Engineer: The binder covers a patch of strands and adjoining loops on an SRPBCC family protein from Chloroflexota.

The target is MGKLIHNTASCSVFTYALDVPVLRPLVLSFLTDISRMPEWASNIAKCTQISDGKLEEGSCFEVISSVMGKTLTHEVIIISLNPGFKYTVQSYSGPLPFRIEYNLQDSKKGTFISSKSEIDFSGLGPFISKIVEGFAKNQFEKDHQRLKELLESGI

The starting nanobody is QVQLQESGGGLVQAGGSLRLSCAGSGRGSQVNLMAWFRQAPGKEREFVSSINKEYAFPVYRDSVKGRFTIARDNAANAVYLQMNSLKPEDTAVYYCAAFPRGPTPRYWGQGTQVTVSS

Computed backbone of the complex, before any changes:
Amino acid sequence: MGKLIHNTASCSVFTYALDVPVLRPLVLSFLTDISRMPEWASNIAKCTQISDGKLEEGSCFEVISSVMGKTLTHEVIIISLNPGFKYTVQSYSGPLPFRIEYNLQDSKKGTFISSKSEIDFSGLGPFISKIVEGFAKNQFEKDHQRLKELLESGI
Amino acid sequence: QVQLQESGGGLVQAGGSLRLSCAGSGRGSQVNLMAWFRQAPGKEREFVSSINKEYAFPVYRDSVKGRFTIARDNAANAVYLQMNSLKPEDTAVYYCAAFPRGPTPRYWGQGTQVTVSS
């Protein structure tokens, strides 16, 4: 077992898929507009780019979020930004390490989006981590329903 | 404010190993994240690995995970990349980068060539 964030040992994994009537480059543009993430990811209060320049692989940003009333701060790096097809980010500081991957494919309707989130709740202890995982699953589903609504409304 | 110099590149056969080093000079006390990037001819520069000041979260590109190991020495203001099981697709110029906290530019080294022959 490794000590780092990965999907084999201690991480909770959340997946979602949605098909939206929006062209793939526009979906990617929306997902990478990090300042708008709070519009659909309800636990996130603010995302701010802290590296200079345009958003690219290696760009860093700060995420301020709330979990069960507690404010958390993460620093996050883009580890993959395959033009139009993939967007992967991973936290490199803060509690509850996480990794999020979006894969985009063209579909008849517009774009098929697969998302995968890996979050390590083990720092909360075995009882609290299980409770928070259950709430996180429900919140993950609600957030993706909100994302679908924003994309369908013409962002 | 920070100058970075890479070393340790070279020619190696597939399956071999190289160790890259990056030495920082200047006032590096505010450097939060140090990273390795690479760029092959005709391709975009891509992220390889990073390590923060607290060593808590080494981060790797998926294609190098398990083969490459990043290490950092804050006292020496240095970062290292141990590259094992090298493949021809790892051929690139490897760049060291340092990321201060706040709205300051990233600092880049000059690069070191890594060539993996098949």

Analyst: Every structure and outcome here is predicted, not measured. Numbering runs sequentially along each chain, without an antibody scheme.

Engineer: In the binder's CDR3, Arg106 forms a salt bridge with target Glu56 and hydrogen-bonds to the Asp52 backbone. Should R106L go into affinity maturation?

Analyst: No, predicted binding falls sharply. No reliable pose emerges, probably because leucine can supply neither interaction.

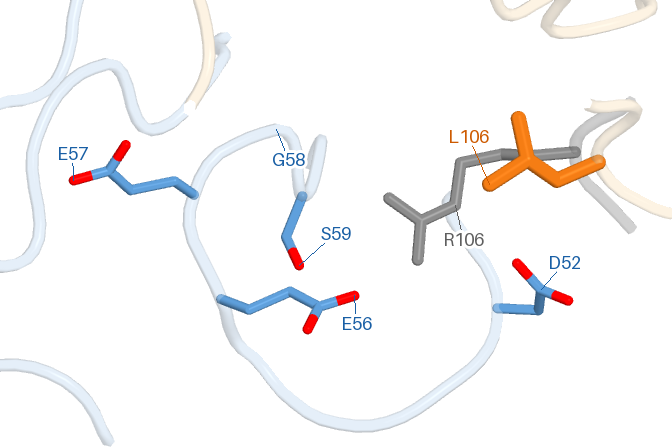
R106L overlaid on the parent pose near target Asp52 and Glu56, with the old side chain gray, the new orange and target residues blue. Only one of the repeated predictions is pictured each time, with dashes for its possible hydrogen bonds; the discussion ignores those that don't recur across predictions.

Engineer: Q30L/R106F replaces that arginine and CDR1's Gln30, which has no stable contact. Better binder or worse?

Analyst: Much worse, as modelled. The binder shifts and neither new residue holds the target. Losing the arginine is the likelier cause.

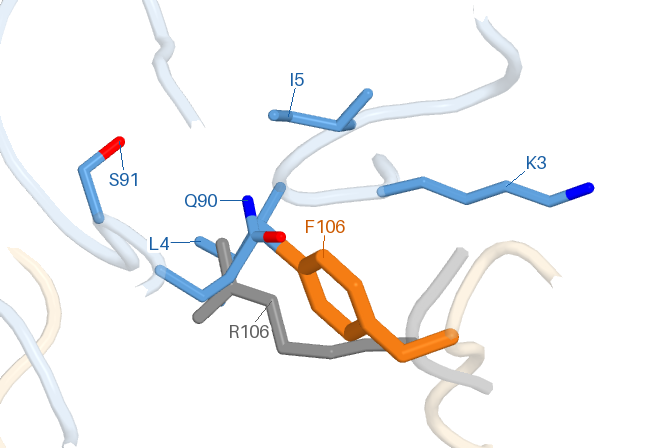
R106F, with the parent overlaid on the new pose, near target Lys3, Leu4 and Ile5.

Engineer: CDR3's Phe99 rests against target Cys60. Does F99S compromise binding?

Analyst: Yes, severely, the prediction says. The pose becomes uncertain, perhaps because serine leaves a hydrophobic space unfilled.

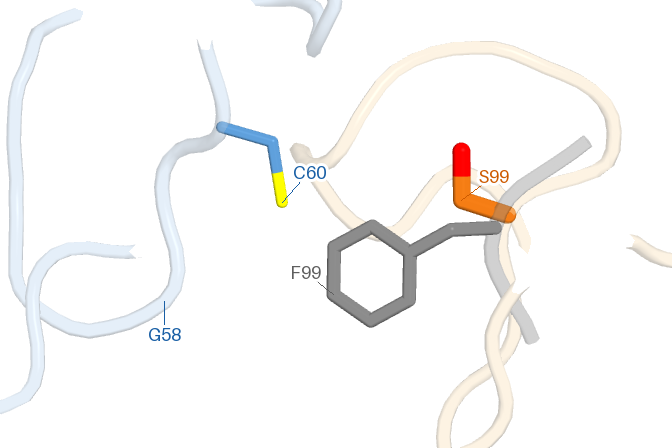
F99S overlaid on the parent pose near target Gly58 and Cys60.

Engineer: P58L/R106N changes Arg106 and CDR2's Pro58, which grazes target Gln90. Is it predicted to improve on the parent sequence?

Analyst: No, it is a large step backward. In a shifted pose, Leu58 meets target Leu4, Asn106 only brushes Ser51 and Gly58, and binder Arg101 loses its salt bridge to Glu75. The lost ion pairs may matter, but the mutations' effects cannot be separated.

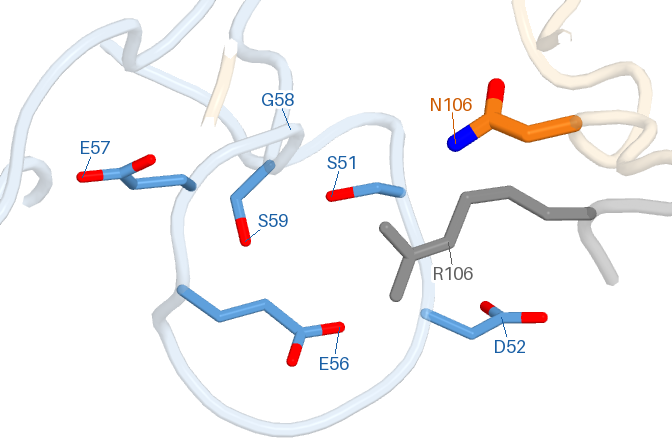
R106N near target Ser51, Glu56 and Gly58.

Engineer: CDR1's Leu33 leans on target Tyr92. Would swapping in L33S improve our hit?

Analyst: No, expect a major setback, with no dependable pose. Serine is probably too small and polar to cover the ring.

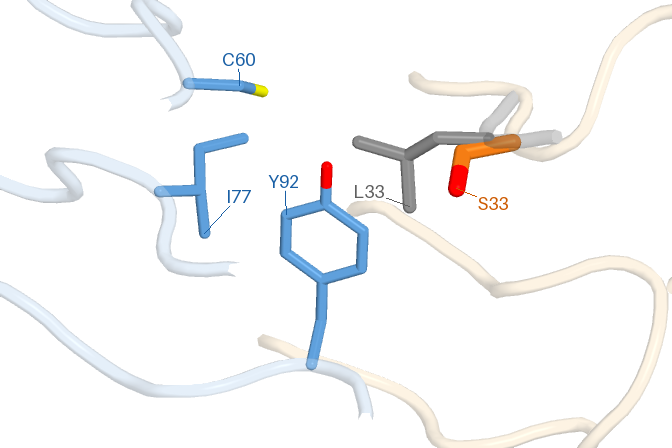
L33S overlaid on the parent pose near target Ile77 and Tyr92.

Engineer: CDR3's Gly102 just reaches target Ile50. Should G102S go into maturation?

Analyst: Yes, it seems to boost predicted binding. Ser102 hydrogen-bonds to target Glu75 through both backbone and side chain, plausibly anchoring the loop on that carboxylate. This becomes the parent sequence.

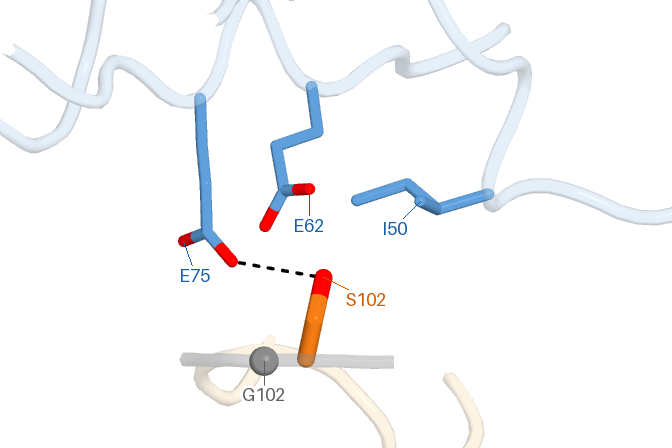
G102S, with the parent overlaid on the new pose, near target Ile50, Glu62 and Glu75.

Engineer: Does F99N, replacing the ring against target Cys60, make a better or worse binder?

Analyst: A far worse one in the model, without a trustworthy pose. As with serine, a smaller polar group apparently cannot replace the ring.

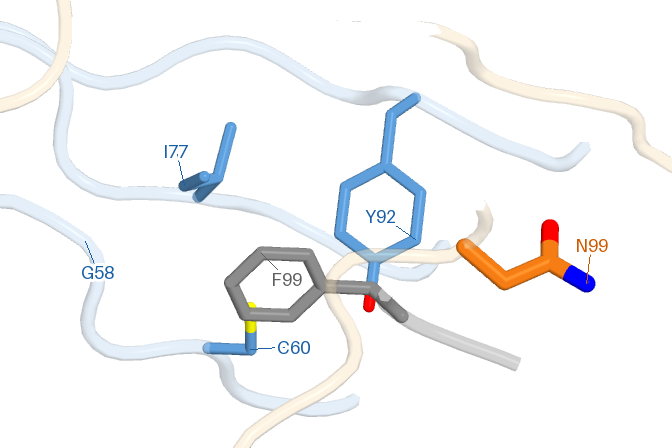
F99N near target Cys60, Ile77 and Tyr92.

Engineer: CDR3's Pro100 skims target Glu75. Does P100L compromise binding?

Analyst: Yes, computed binding drops. Leucine only grazes Glu75 and Tyr92, the pose moves, and binder Tyr55 loses its hydrogen bond to the Gly94 backbone. Proline may help shape the loop.

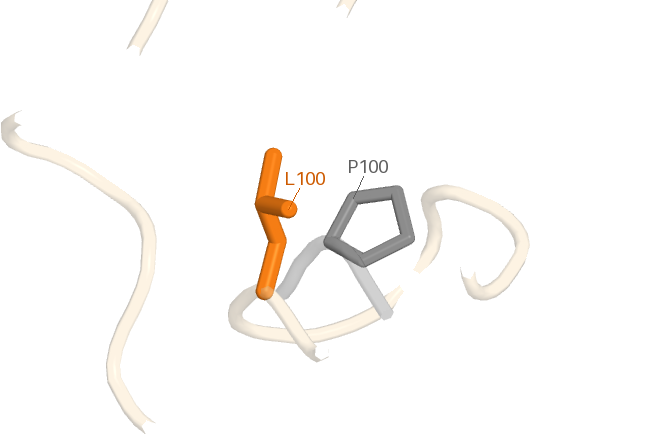
P100L, with no target residue close enough to draw.

Engineer: Leu33 now touches target Ile77 and Tyr92, and CDR2's Asn52 hydrogen-bonds to the Tyr92 backbone. Is L33I/N52Y a predicted improvement?

Analyst: No, a long step backward, with no credible pose. Isoleucine's branching or tyrosine's bulk could crowd Tyr92, but neither is tested alone.

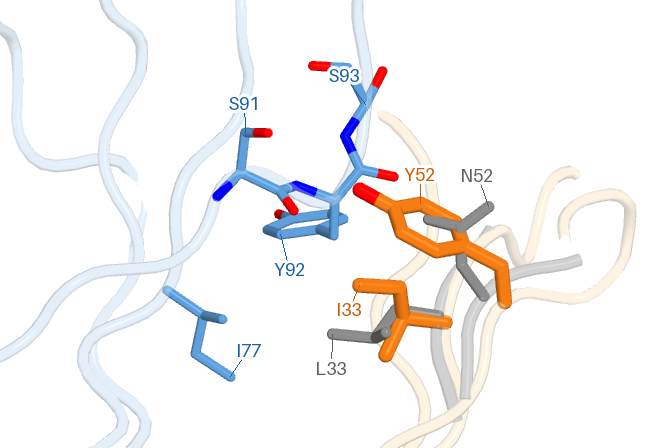
L33I/N52Y overlaid on the parent pose near target Ile77, Tyr92 and Ser93.

Engineer: Would L33K, at that same contact with Ile77 and Tyr92, improve our hit?

Analyst: No, it is a severe predicted setback, and the pose is unresolved. A charge probably sits badly against these hydrophobic side chains.

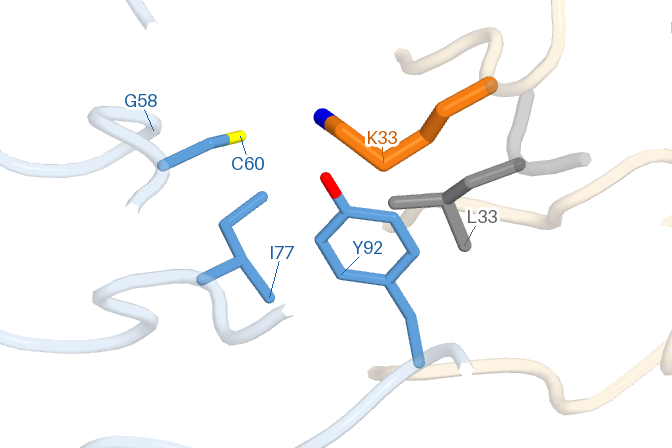
L33K near target Cys60, Ile77 and Tyr92.

Engineer: Should N52H, replacing the asparagine bonded to target Tyr92's backbone, go into maturation?

Analyst: Yes, modelled binding improves. Histidine keeps the bond and adds packing on Tyr92, while binder Asn32 also bonds to that backbone. The fuller grip likely explains the gain, and N52H joins the parent sequence.

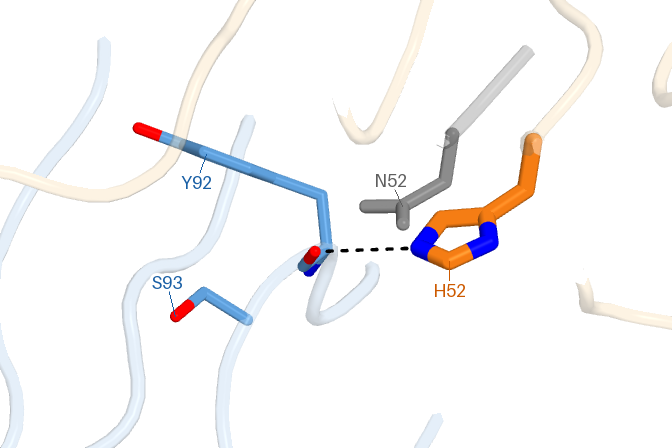
N52H near target Tyr92 and Ser93.

Engineer: CDR2's Tyr55 lies against target Pro97, and Ser102 bonds to Glu75. Is Y55S/S102G better or worse?

Analyst: Far worse, by prediction. The binder moves, Ser55 only brushes target Lys3 and Tyr92, and Gly102 loses the Glu75 bonds. Undoing G102S probably hurts, while Tyr55's share is unknown.

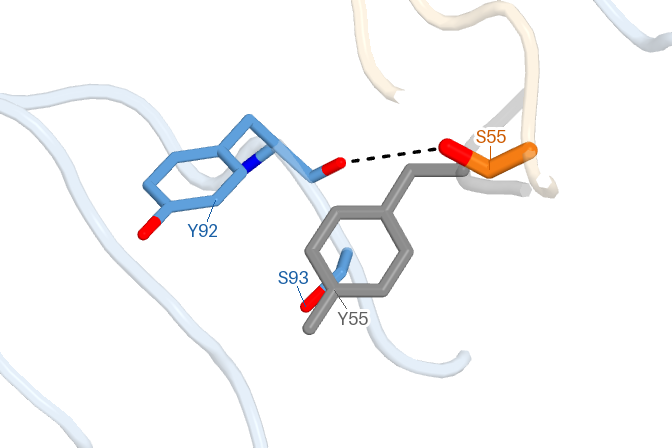
Y55S, with the parent overlaid on the new pose, near target Tyr92 and Ser93.

Engineer: Phe99 now contacts target Cys60, Ile77 and Tyr92. Arg106 lies against Ile50 and Cys60 and bonds to the Ile50 backbone. Does F99M/R106M compromise binding?

Analyst: Yes, it is expected to weaken it. The pose shifts, Met99 touches Gly58 instead, and Met106 finds no lasting partner. Either loss could be responsible.

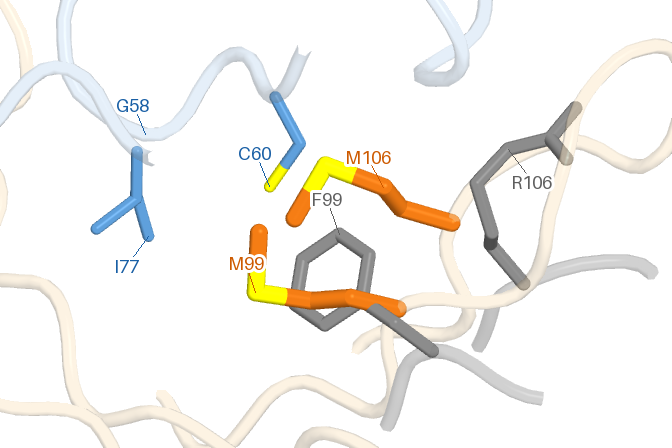
F99M/R106M, with the parent overlaid on the new pose, near target Gly58, Cys60 and Ile77.

Engineer: Is R106W, at that Ile50 and Cys60 contact, predicted to beat the parent sequence?

Analyst: No, it is a step backward, although tryptophan packs against target Ile50, Ser51 and Cys60 and hydrogen-bonds to Tyr92. Arginine's charge or backbone bond may be worth more than that packing.

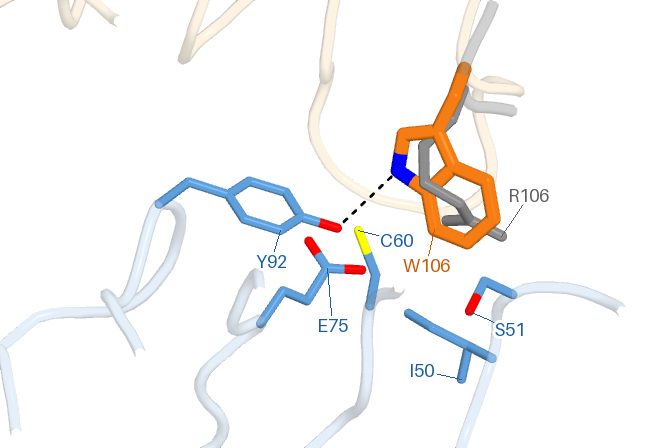
R106W near target Ile50, Ser51, Cys60 and Tyr92.

Engineer: CDR3's Thr104 has no consistent target contact. Would T104G improve our hit?

Analyst: No, a predicted setback. Glycine grazes target Glu75, the binder shifts, and its His52 loses the bond to Tyr92. Local contacts don't explain this, though glycine may loosen the loop.

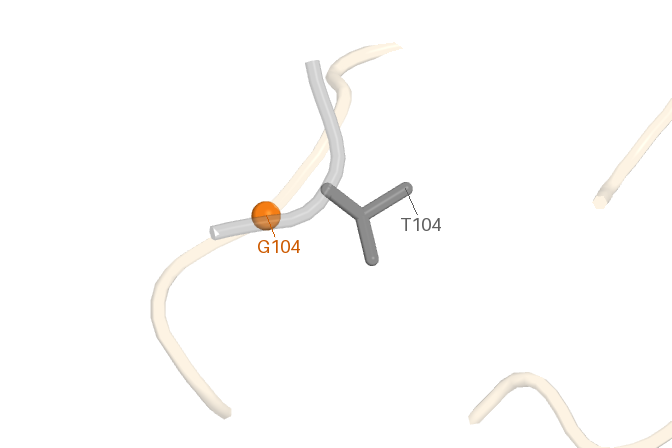
T104G, with no target residue close enough to draw.

Engineer: CDR1's Asn32 and CDR2's His52 both pack against target Tyr92 and bond to its backbone. Should N32R/H52A go into maturation?

Analyst: Yes, it appears to strengthen predicted binding and is carried forward. Arg32 forms a salt bridge with target Glu75, bonds to Ser93 and lies along Tyr92, which Ala52 still touches. In the shifted pose, binder Glu54 and Tyr55 gain bonds to the Gly94 backbone and Ser91, respectively, while Ser102 gives up its side-chain bond to Glu75. Alanine may make room for arginine, but neither earns the credit alone.

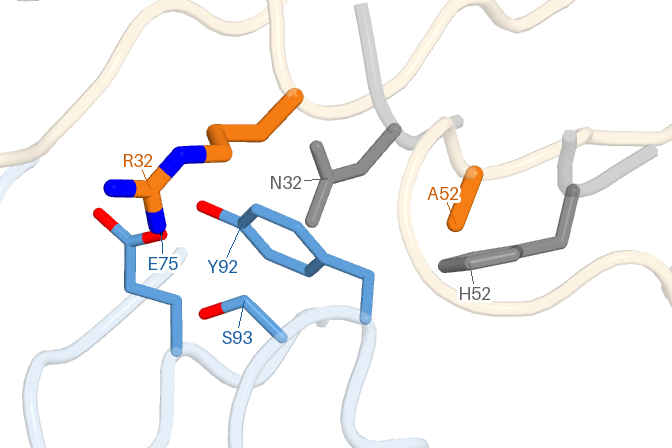
N32R/H52A near target Glu75, Tyr92 and Ser93.

Engineer: Which design comes out best overall?

Analyst: The one carrying N32R/N52A/G102S, predicted to bind far better than the start, with a confidently modelled interface.

Its sequence is QVQLQESGGGLVQAGGSLRLSCAGSGRGSQVRLMAWFRQAPGKEREFVSSIAKEYAFPVYRDSVKGRFTIARDNAANAVYLQMNSLKPEDTAVYYCAAFPRSPTPRYWGQGTQVTVSS

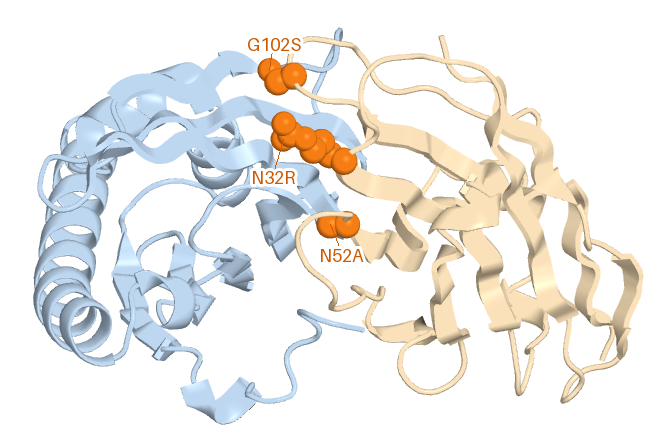
The final complex, with the target pale blue, the binder pale orange and side chains that differ from the start as orange spheres.

Engineer: What does this target want from a binder?

Analyst: The predictions favor a hydrophobic center, with binder Leu33 and Phe99 covering target Ile77 and Tyr92, and Phe99 reaching Cys60. Around it, acidic target residues take positive charges or hydrogen-bond donors: Arg32 and Ser102 at Glu75, Ser102 also at Glu62, and Arg106 at Glu56. Binder position 52 accepts histidine, or alanine alongside Arg32, and Tyr55 spreads over the target from Ser91 to Pro97.

The framework contributes too, though no trial tests it: Phe37 and Phe47 meet target Gly58 and Ile79, while Arg61 and Asp62 pair with Glu57 and Lys86.

The predictions argue against polar or charged replacements at binder position 33, small polar ones at 99, and uncharged ones at 106. They also favor keeping Pro100 and Thr104, which may support CDR3 despite making little contact.